Client: The target is a bacterial DUF4365 domain-containing protein.

Target sequence: MLDNESKERALVGEVISTVALAGQISREFNVSDHAIDMEIEFKDDAGEATGKKLYLQLKSGDSYLRQRRDEVEVFEIKKERHAGYWMSQAFPVLLVIRDSEGEVRWMEVRDWLKRAVDSGKKAVTQIVFEGERFDVMSVRRWREKALGPIATRKV

Starting binder sequence: SYTKEEKEERIEFLKEFRDAIFKEYEKVKKEAEKNPSEQTEEMMRELRDNYDWFDAKIKEAEAQ

Consultant: Every structure and every effect on binding discussed here is computed rather than measured.

Client: What happens to the binder with R10->T/F13->L/Q39->R/K57->Q?

Consultant: This mutant ranks lower than the start, which remains the incumbent. On helix 1, R10 originally hydrogen-bonds to the backbone of target V117, and F13 rests against target V117 and K122. On helix 2, Q39 meets target K53, and K57 forms a salt bridge with target D118. The mutant cannot be placed reliably, so its contacts are unknown and no single edit can be blamed.

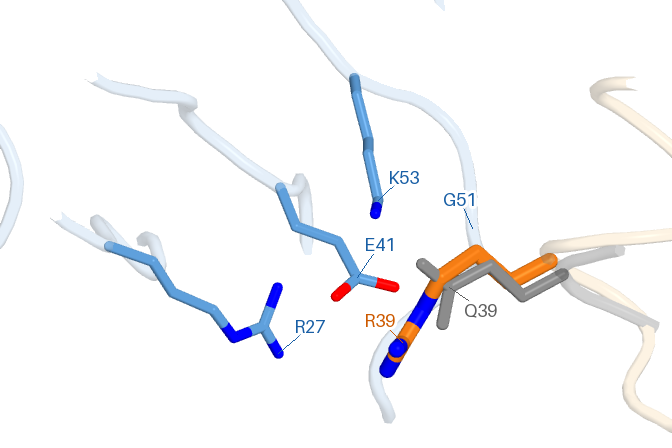
Q39->R overlaid on the earlier pose near target R27, E41, G51 and K53, with the old side chain gray, the new one orange and target residues blue. Each close-up shows one of several predicted models, with close polar atoms joined by dashes; some don't hold up in repeat predictions, and the text doesn't count them.

Client: What about L47->V on its own?

Consultant: It is a predicted loss. L47, on helix 2, lies against A90 in a target loop. The mutant's placement is uncertain, but valine is shorter and less comfortable in a helix, so it may fill that space poorly.

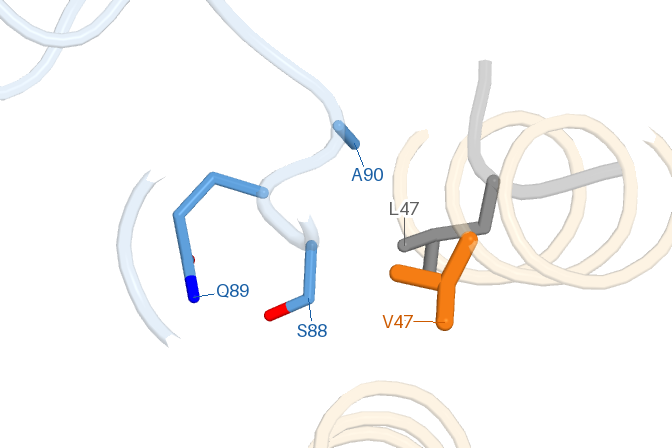
L47->V beside target S88, Q89 and A90.

Client: How does E6->W/R10->N/N50->E/W53->Q fare?

Consultant: Predicted affinity is far lower. In the incumbent, E6 pairs with target K122, and W53 covers target K114 and D118. N50 hydrogen-bonds to target K114 and the backbone of M87 and Q89. All these partners change along with R10, and no dependable binding arrangement emerges to show which matters most.

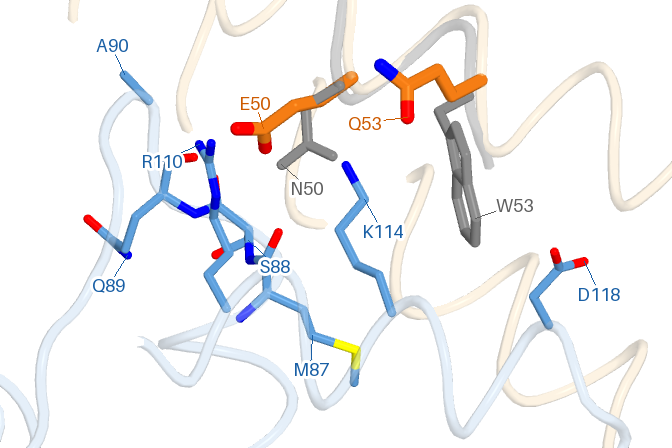
N50->E and W53->Q overlaid on the earlier pose near target M87, Q89, K114 and D118.

Client: And I21->T/E42->A/M43->Q/F54->Y?

Consultant: That is a large predicted loss. I21 sits against target S88, M43 against target F91, and F54 against target M87 and K114, while E42 forms a salt bridge with target K52. Making nonpolar side chains more polar while removing a charge pair plausibly hurts, though the mutant's position is too uncertain to confirm it.

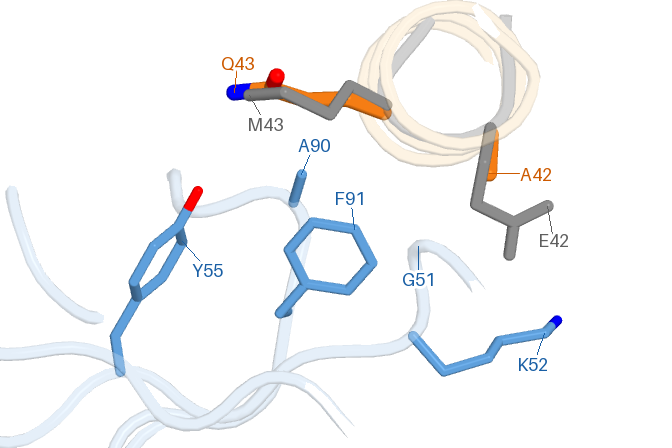
M43->Q and E42->A overlaid on the earlier pose near target K52, A90 and F91.

Client: What does W53->H do?

Consultant: It is predicted to weaken binding. The broad tryptophan ring on helix 2 lies over K114 and D118 of a target helix. Histidine is smaller and more polar, so it probably covers them less well, but there is no trustworthy model of its contacts.

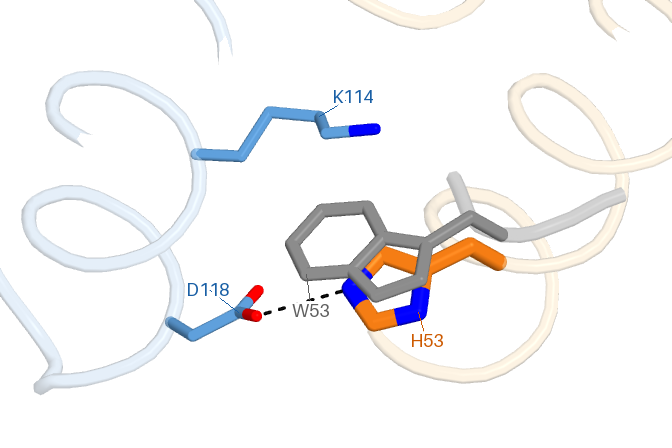
W53->H beside target K114 and D118.

Client: How about E6->G/R10->H/E42->R/N50->K?

Consultant: It ranks far lower, and its docking is unresolved. The edits remove the acids paired with target K122 and K52 and replace the hydrogen-bonding R10 and N50. They also put positive charges where the incumbent meets target K52 and K114, so repulsion may contribute.

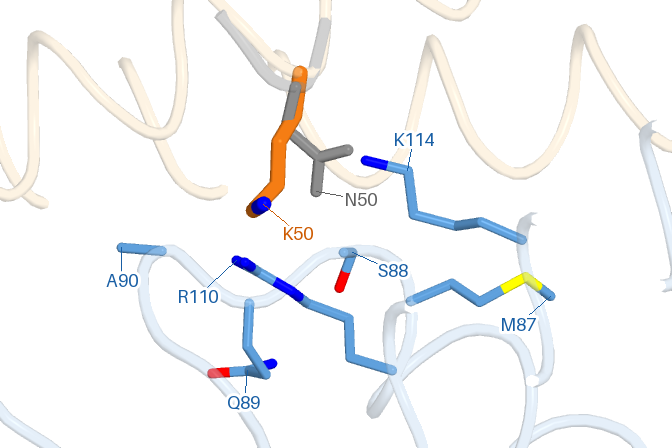
N50->K overlaid on the earlier pose near target M87, Q89, R110 and K114.

Client: What comes of K57->N?

Consultant: The predicted effect is negative. K57 lies against target D118 and balances its charge. A short, neutral asparagine cannot form that salt bridge, a likely explanation even though the mutant's location on the target is unclear.

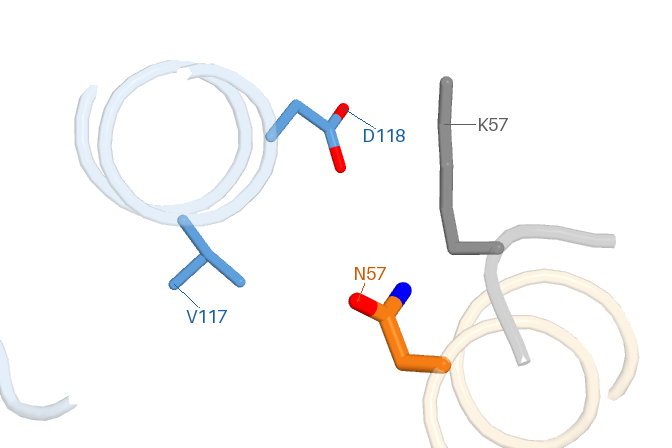
K57->N beside target V117 and D118.

Client: And Q39->V?

Consultant: This is a large predicted gain, and the mutant becomes the incumbent. Where glutamine met target K53, valine sits against target G51 and K52, and the binder shifts. Binder E16 and E46 gain salt bridges with target R81 and R110, and F13 reaches target E80, while R10 and N50 lose their backbone hydrogen bonds to target V117 and M87. A compact nonpolar side chain may let helix 2 settle better against this loop.

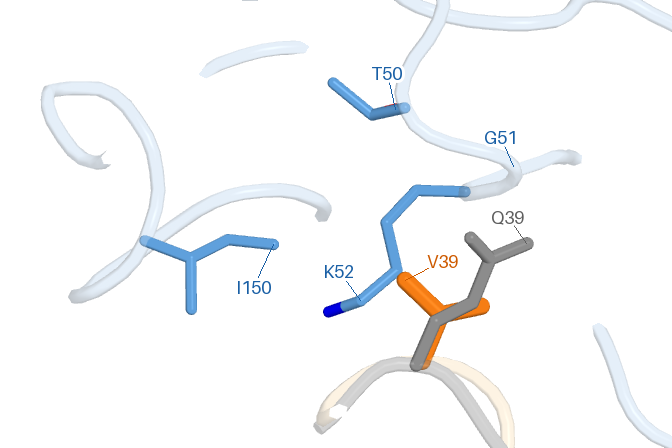
Q39->V near target T50, G51, K52 and I150, with the old binder overlaid on the new pose.

Client: What is the effect of E24->N?

Consultant: Predicted affinity is higher, so N24 joins V39 in the incumbent. E24, on helix 1, has no persistent partner, whereas asparagine hydrogen-bonds to the backbone of target S88. Its amide can donate to a carbonyl, which a charged glutamate cannot. The binder moves again: Y2 bonds to the backbone of target G120, and E6 and E9 meet target K122, while F13 and E16 leave the target's E80 and R81 region.

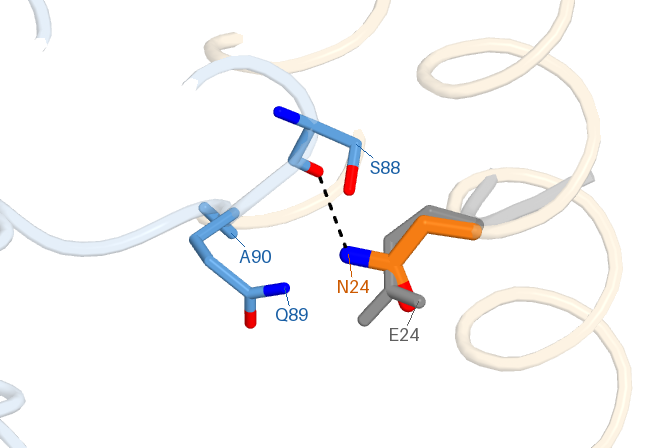
E24->N near target S88, Q89 and A90, with the old binder overlaid on the new pose.

Client: Where does E9->D/I21->S/E42->Y/R45->W land?

Consultant: It ranks lower than the incumbent. D9 loses target K122, and S21 only grazes target S88, where isoleucine contacted both M87 and S88. Y42 trades the salt bridge with target K52 for contact with F91, and the previously unengaged position 45 now meets target R153 and K154. The binder shifts, breaking backbone hydrogen bonds from Y2 and R10. The new aromatic contacts apparently do not repay the combined losses.

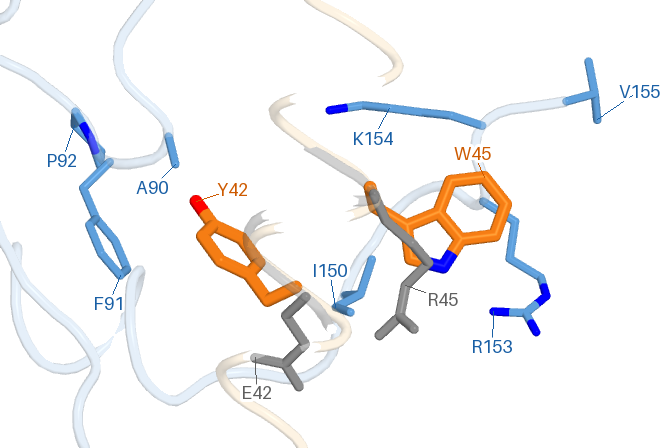
E42->Y and R45->W near target F91, I150, R153 and K154.

Client: What about R10->Y?

Consultant: The predicted effect is strongly negative. In the incumbent, R10 hydrogen-bonds to the backbone of target V117 and K121 and lies along G120 and K122. Tyrosine keeps only the K122 contact, and the binder shifts, losing Y2's bond to target G120. Arginine's reach and multiple donors seem suited to the backbone where this target helix ends.

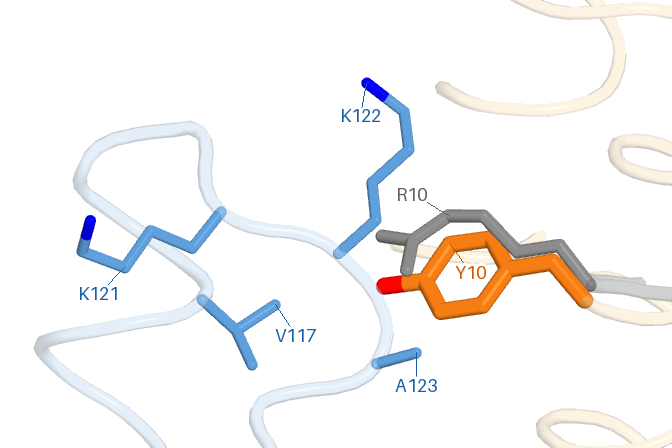
R10->Y near target V117, K121, K122 and A123, with the old binder overlaid on the new pose.

Client: And E16->L/A20->V/E46->I/D49->F?

Consultant: Predicted affinity is much lower, with no credible placement. E16 and D49 have no stable partners in the incumbent, A20 just brushes target G84 and S88, and E46 contacts target A90 and pairs with R110. Losing that salt bridge or crowding position 20 could contribute, but the edits cannot be separated.

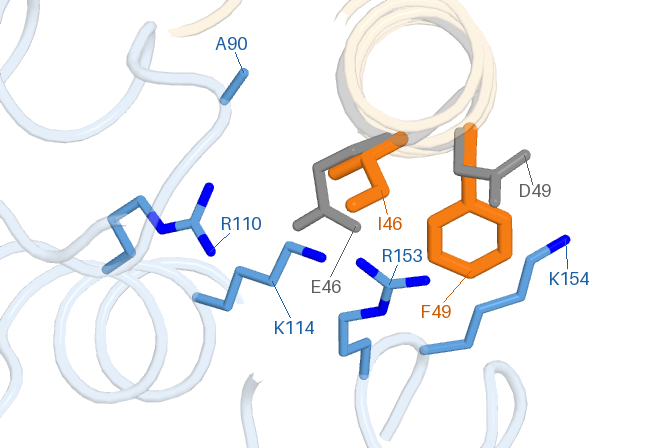
E46->I and D49->F overlaid on the earlier pose near target A90, R110, K114 and R153.

Client: How does E9->Q compare?

Consultant: It ranks about level, and the incumbent keeps E9. Both side chains rest against target K122, suggesting that this helix 1 contact does not depend on a negative charge.

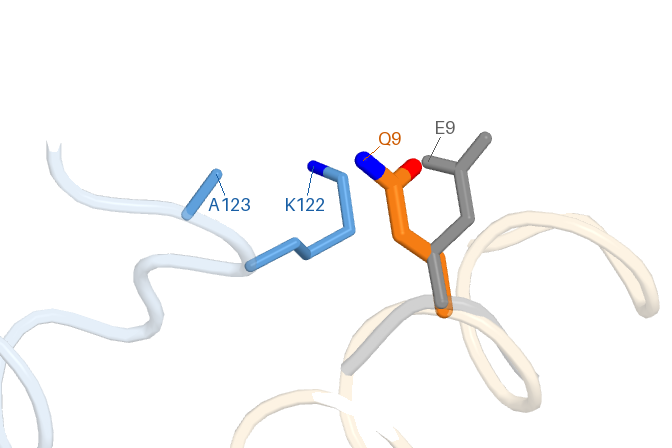
E9->Q beside target K122 and A123.

Client: What happens with N24->F?

Consultant: It is predicted to weaken binding greatly. Phenylalanine cannot make the hydrogen bond to the backbone of target S88 and finds no lasting contact instead. The binder shifts, and Y2 and R10 lose their bonds to target G120 and V117, so N24 may help position all of helix 1.

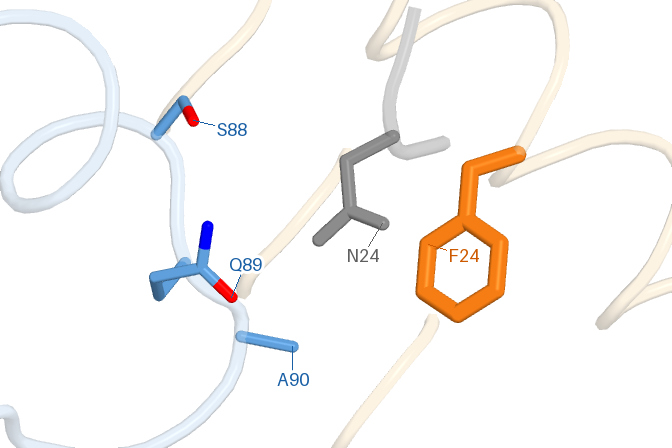
N24->F beside target S88, Q89 and A90.

Client: And K4->P/L14->I/T40->I/M44->L?

Consultant: This is a predicted gain, and all these edits pass into the incumbent. Position 14 contacts target V117 as either leucine or isoleucine, while positions 4, 40 and 44 have no regular target contact before or after. Elsewhere, binder Y2 gains target K122, R10 bonds to the backbone of target G120, and F17 reaches target V117 as F54 leaves it. Subtle changes within the binder may be responsible, but no edit can be singled out.

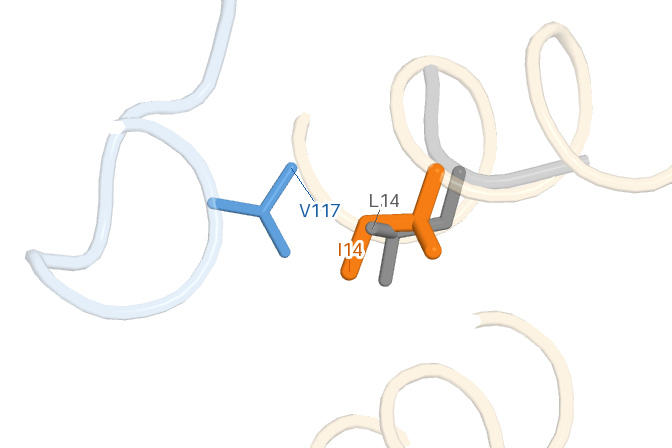
L14->I beside target V117.

Client: What about N24->K/V39->T/M43->Q/W53->F?

Consultant: The mutant ranks far lower and cannot be positioned with confidence. It replaces N24's bond to target S88 and adds polarity where V39 meets target K52 and M43 meets target A90 and F91. It also shrinks the ring covering target K114, V117 and D118. Any of these could matter.

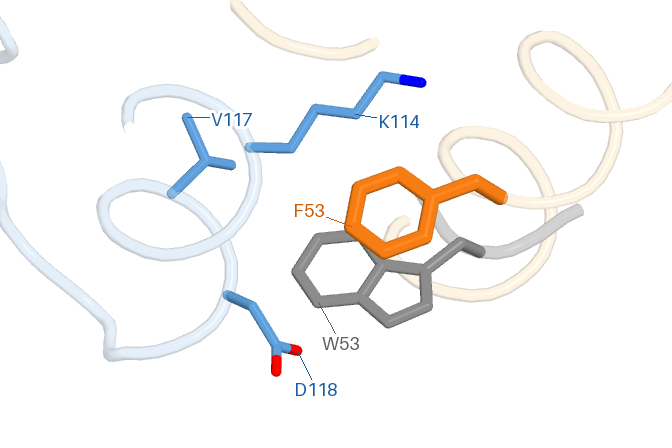
W53->F beside target K114, V117 and D118.

Client: What does F13->L do by itself?

Consultant: It brings a large predicted loss. F13 nestles among target V117, K121, K122, A123 and V124, whereas leucine only skims E80, K122, A123 and V124. Binder R10 also loses its bond to target G120, and A20 and K57 lose contact with target G84 and V117. Being hydrophobic is apparently not enough here; the site seems to need the ring's size and shape.

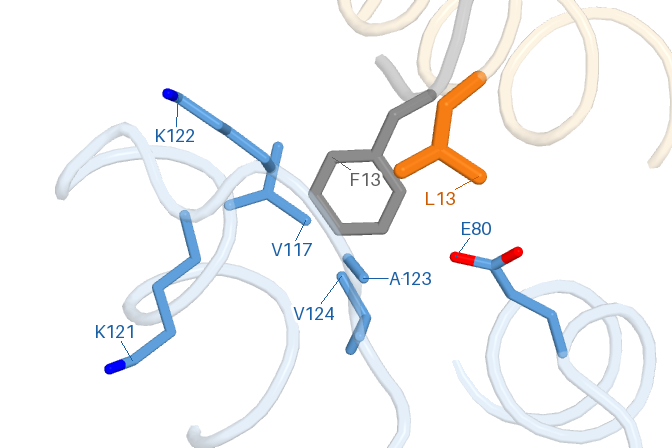
F13->L among target E80, V117, K121, K122, A123 and V124.

Client: And N24->E?

Consultant: Predicted affinity falls sharply. Restoring glutamate removes the hydrogen bond to target S88 and leaves position 24 unengaged. The binder shifts, with R10 and F13 turning to target E80 while Y2 and R10 lose their bonds to target G120 and V117. This again suggests that the neutral amide helps hold helix 1 in place.

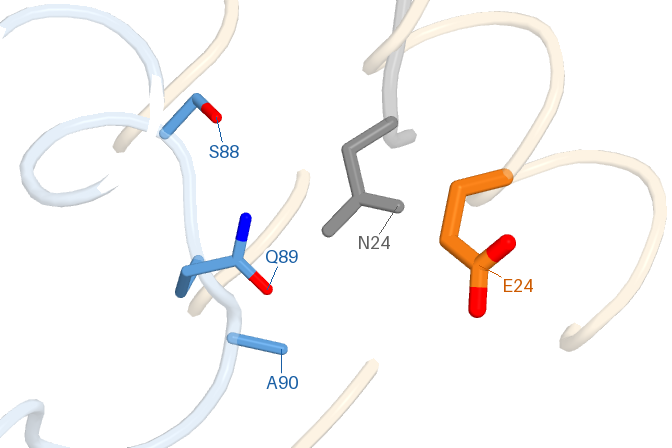
N24->E beside target S88, Q89 and A90.

Client: Which design is best overall?

Consultant: The incumbent, carrying K4->P/L14->I/E24->N/Q39->V/T40->I/M44->L. It ranks far higher than the start, and its interface is predicted with confidence.

Final binder sequence: SYTPEEKEERIEFIKEFRDAIFKNYEKVKKEAEKNPSEVIEEMLRELRDNYDWFDAKIKEAEAQ

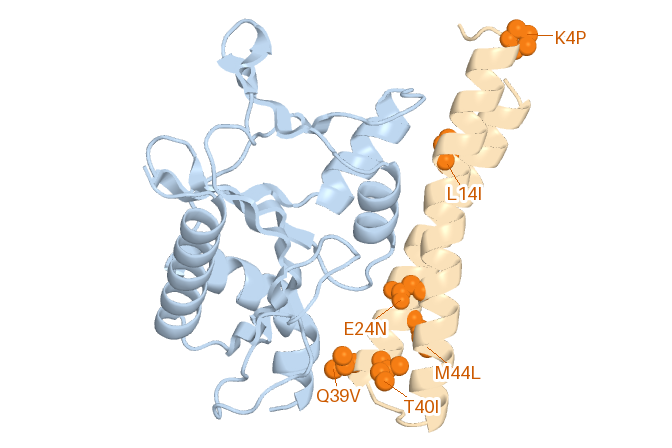
The whole final complex, with the target pale blue, the binder pale orange and side chains that differ from the start as orange spheres.

Client: What does this target want from a binder?

Consultant: On helix 1, the predictions favor arginine at 10 for the target backbone at V117, G120 and K121, phenylalanine at 13 beside target V117 and V124, and asparagine at 24 for the backbone of target S88. Binder I14, F17 and I21 supply nonpolar contact across target V117, M87 and S88, though their individual worth is less certain.

On helix 2, they favor compact valine at 39 beside target K52, leucine at 47 against target A90, tryptophan at 53 over target K114 and D118, and lysine at 57 to pair with D118. The model also has acidic E42 and E46 paired with target K52 and R110, N50 bonded to target K114, and nonpolar M43 and F54 against target F91 and M87, but those positions change only in groups.

The predictions disfavor shrinking binder residues 13, 47 or 53, neutralizing 57, placing tyrosine at 10, or putting an acid or a bulky ring at 24. Combinations that remove salt bridges or make the nonpolar face more polar also rank lower.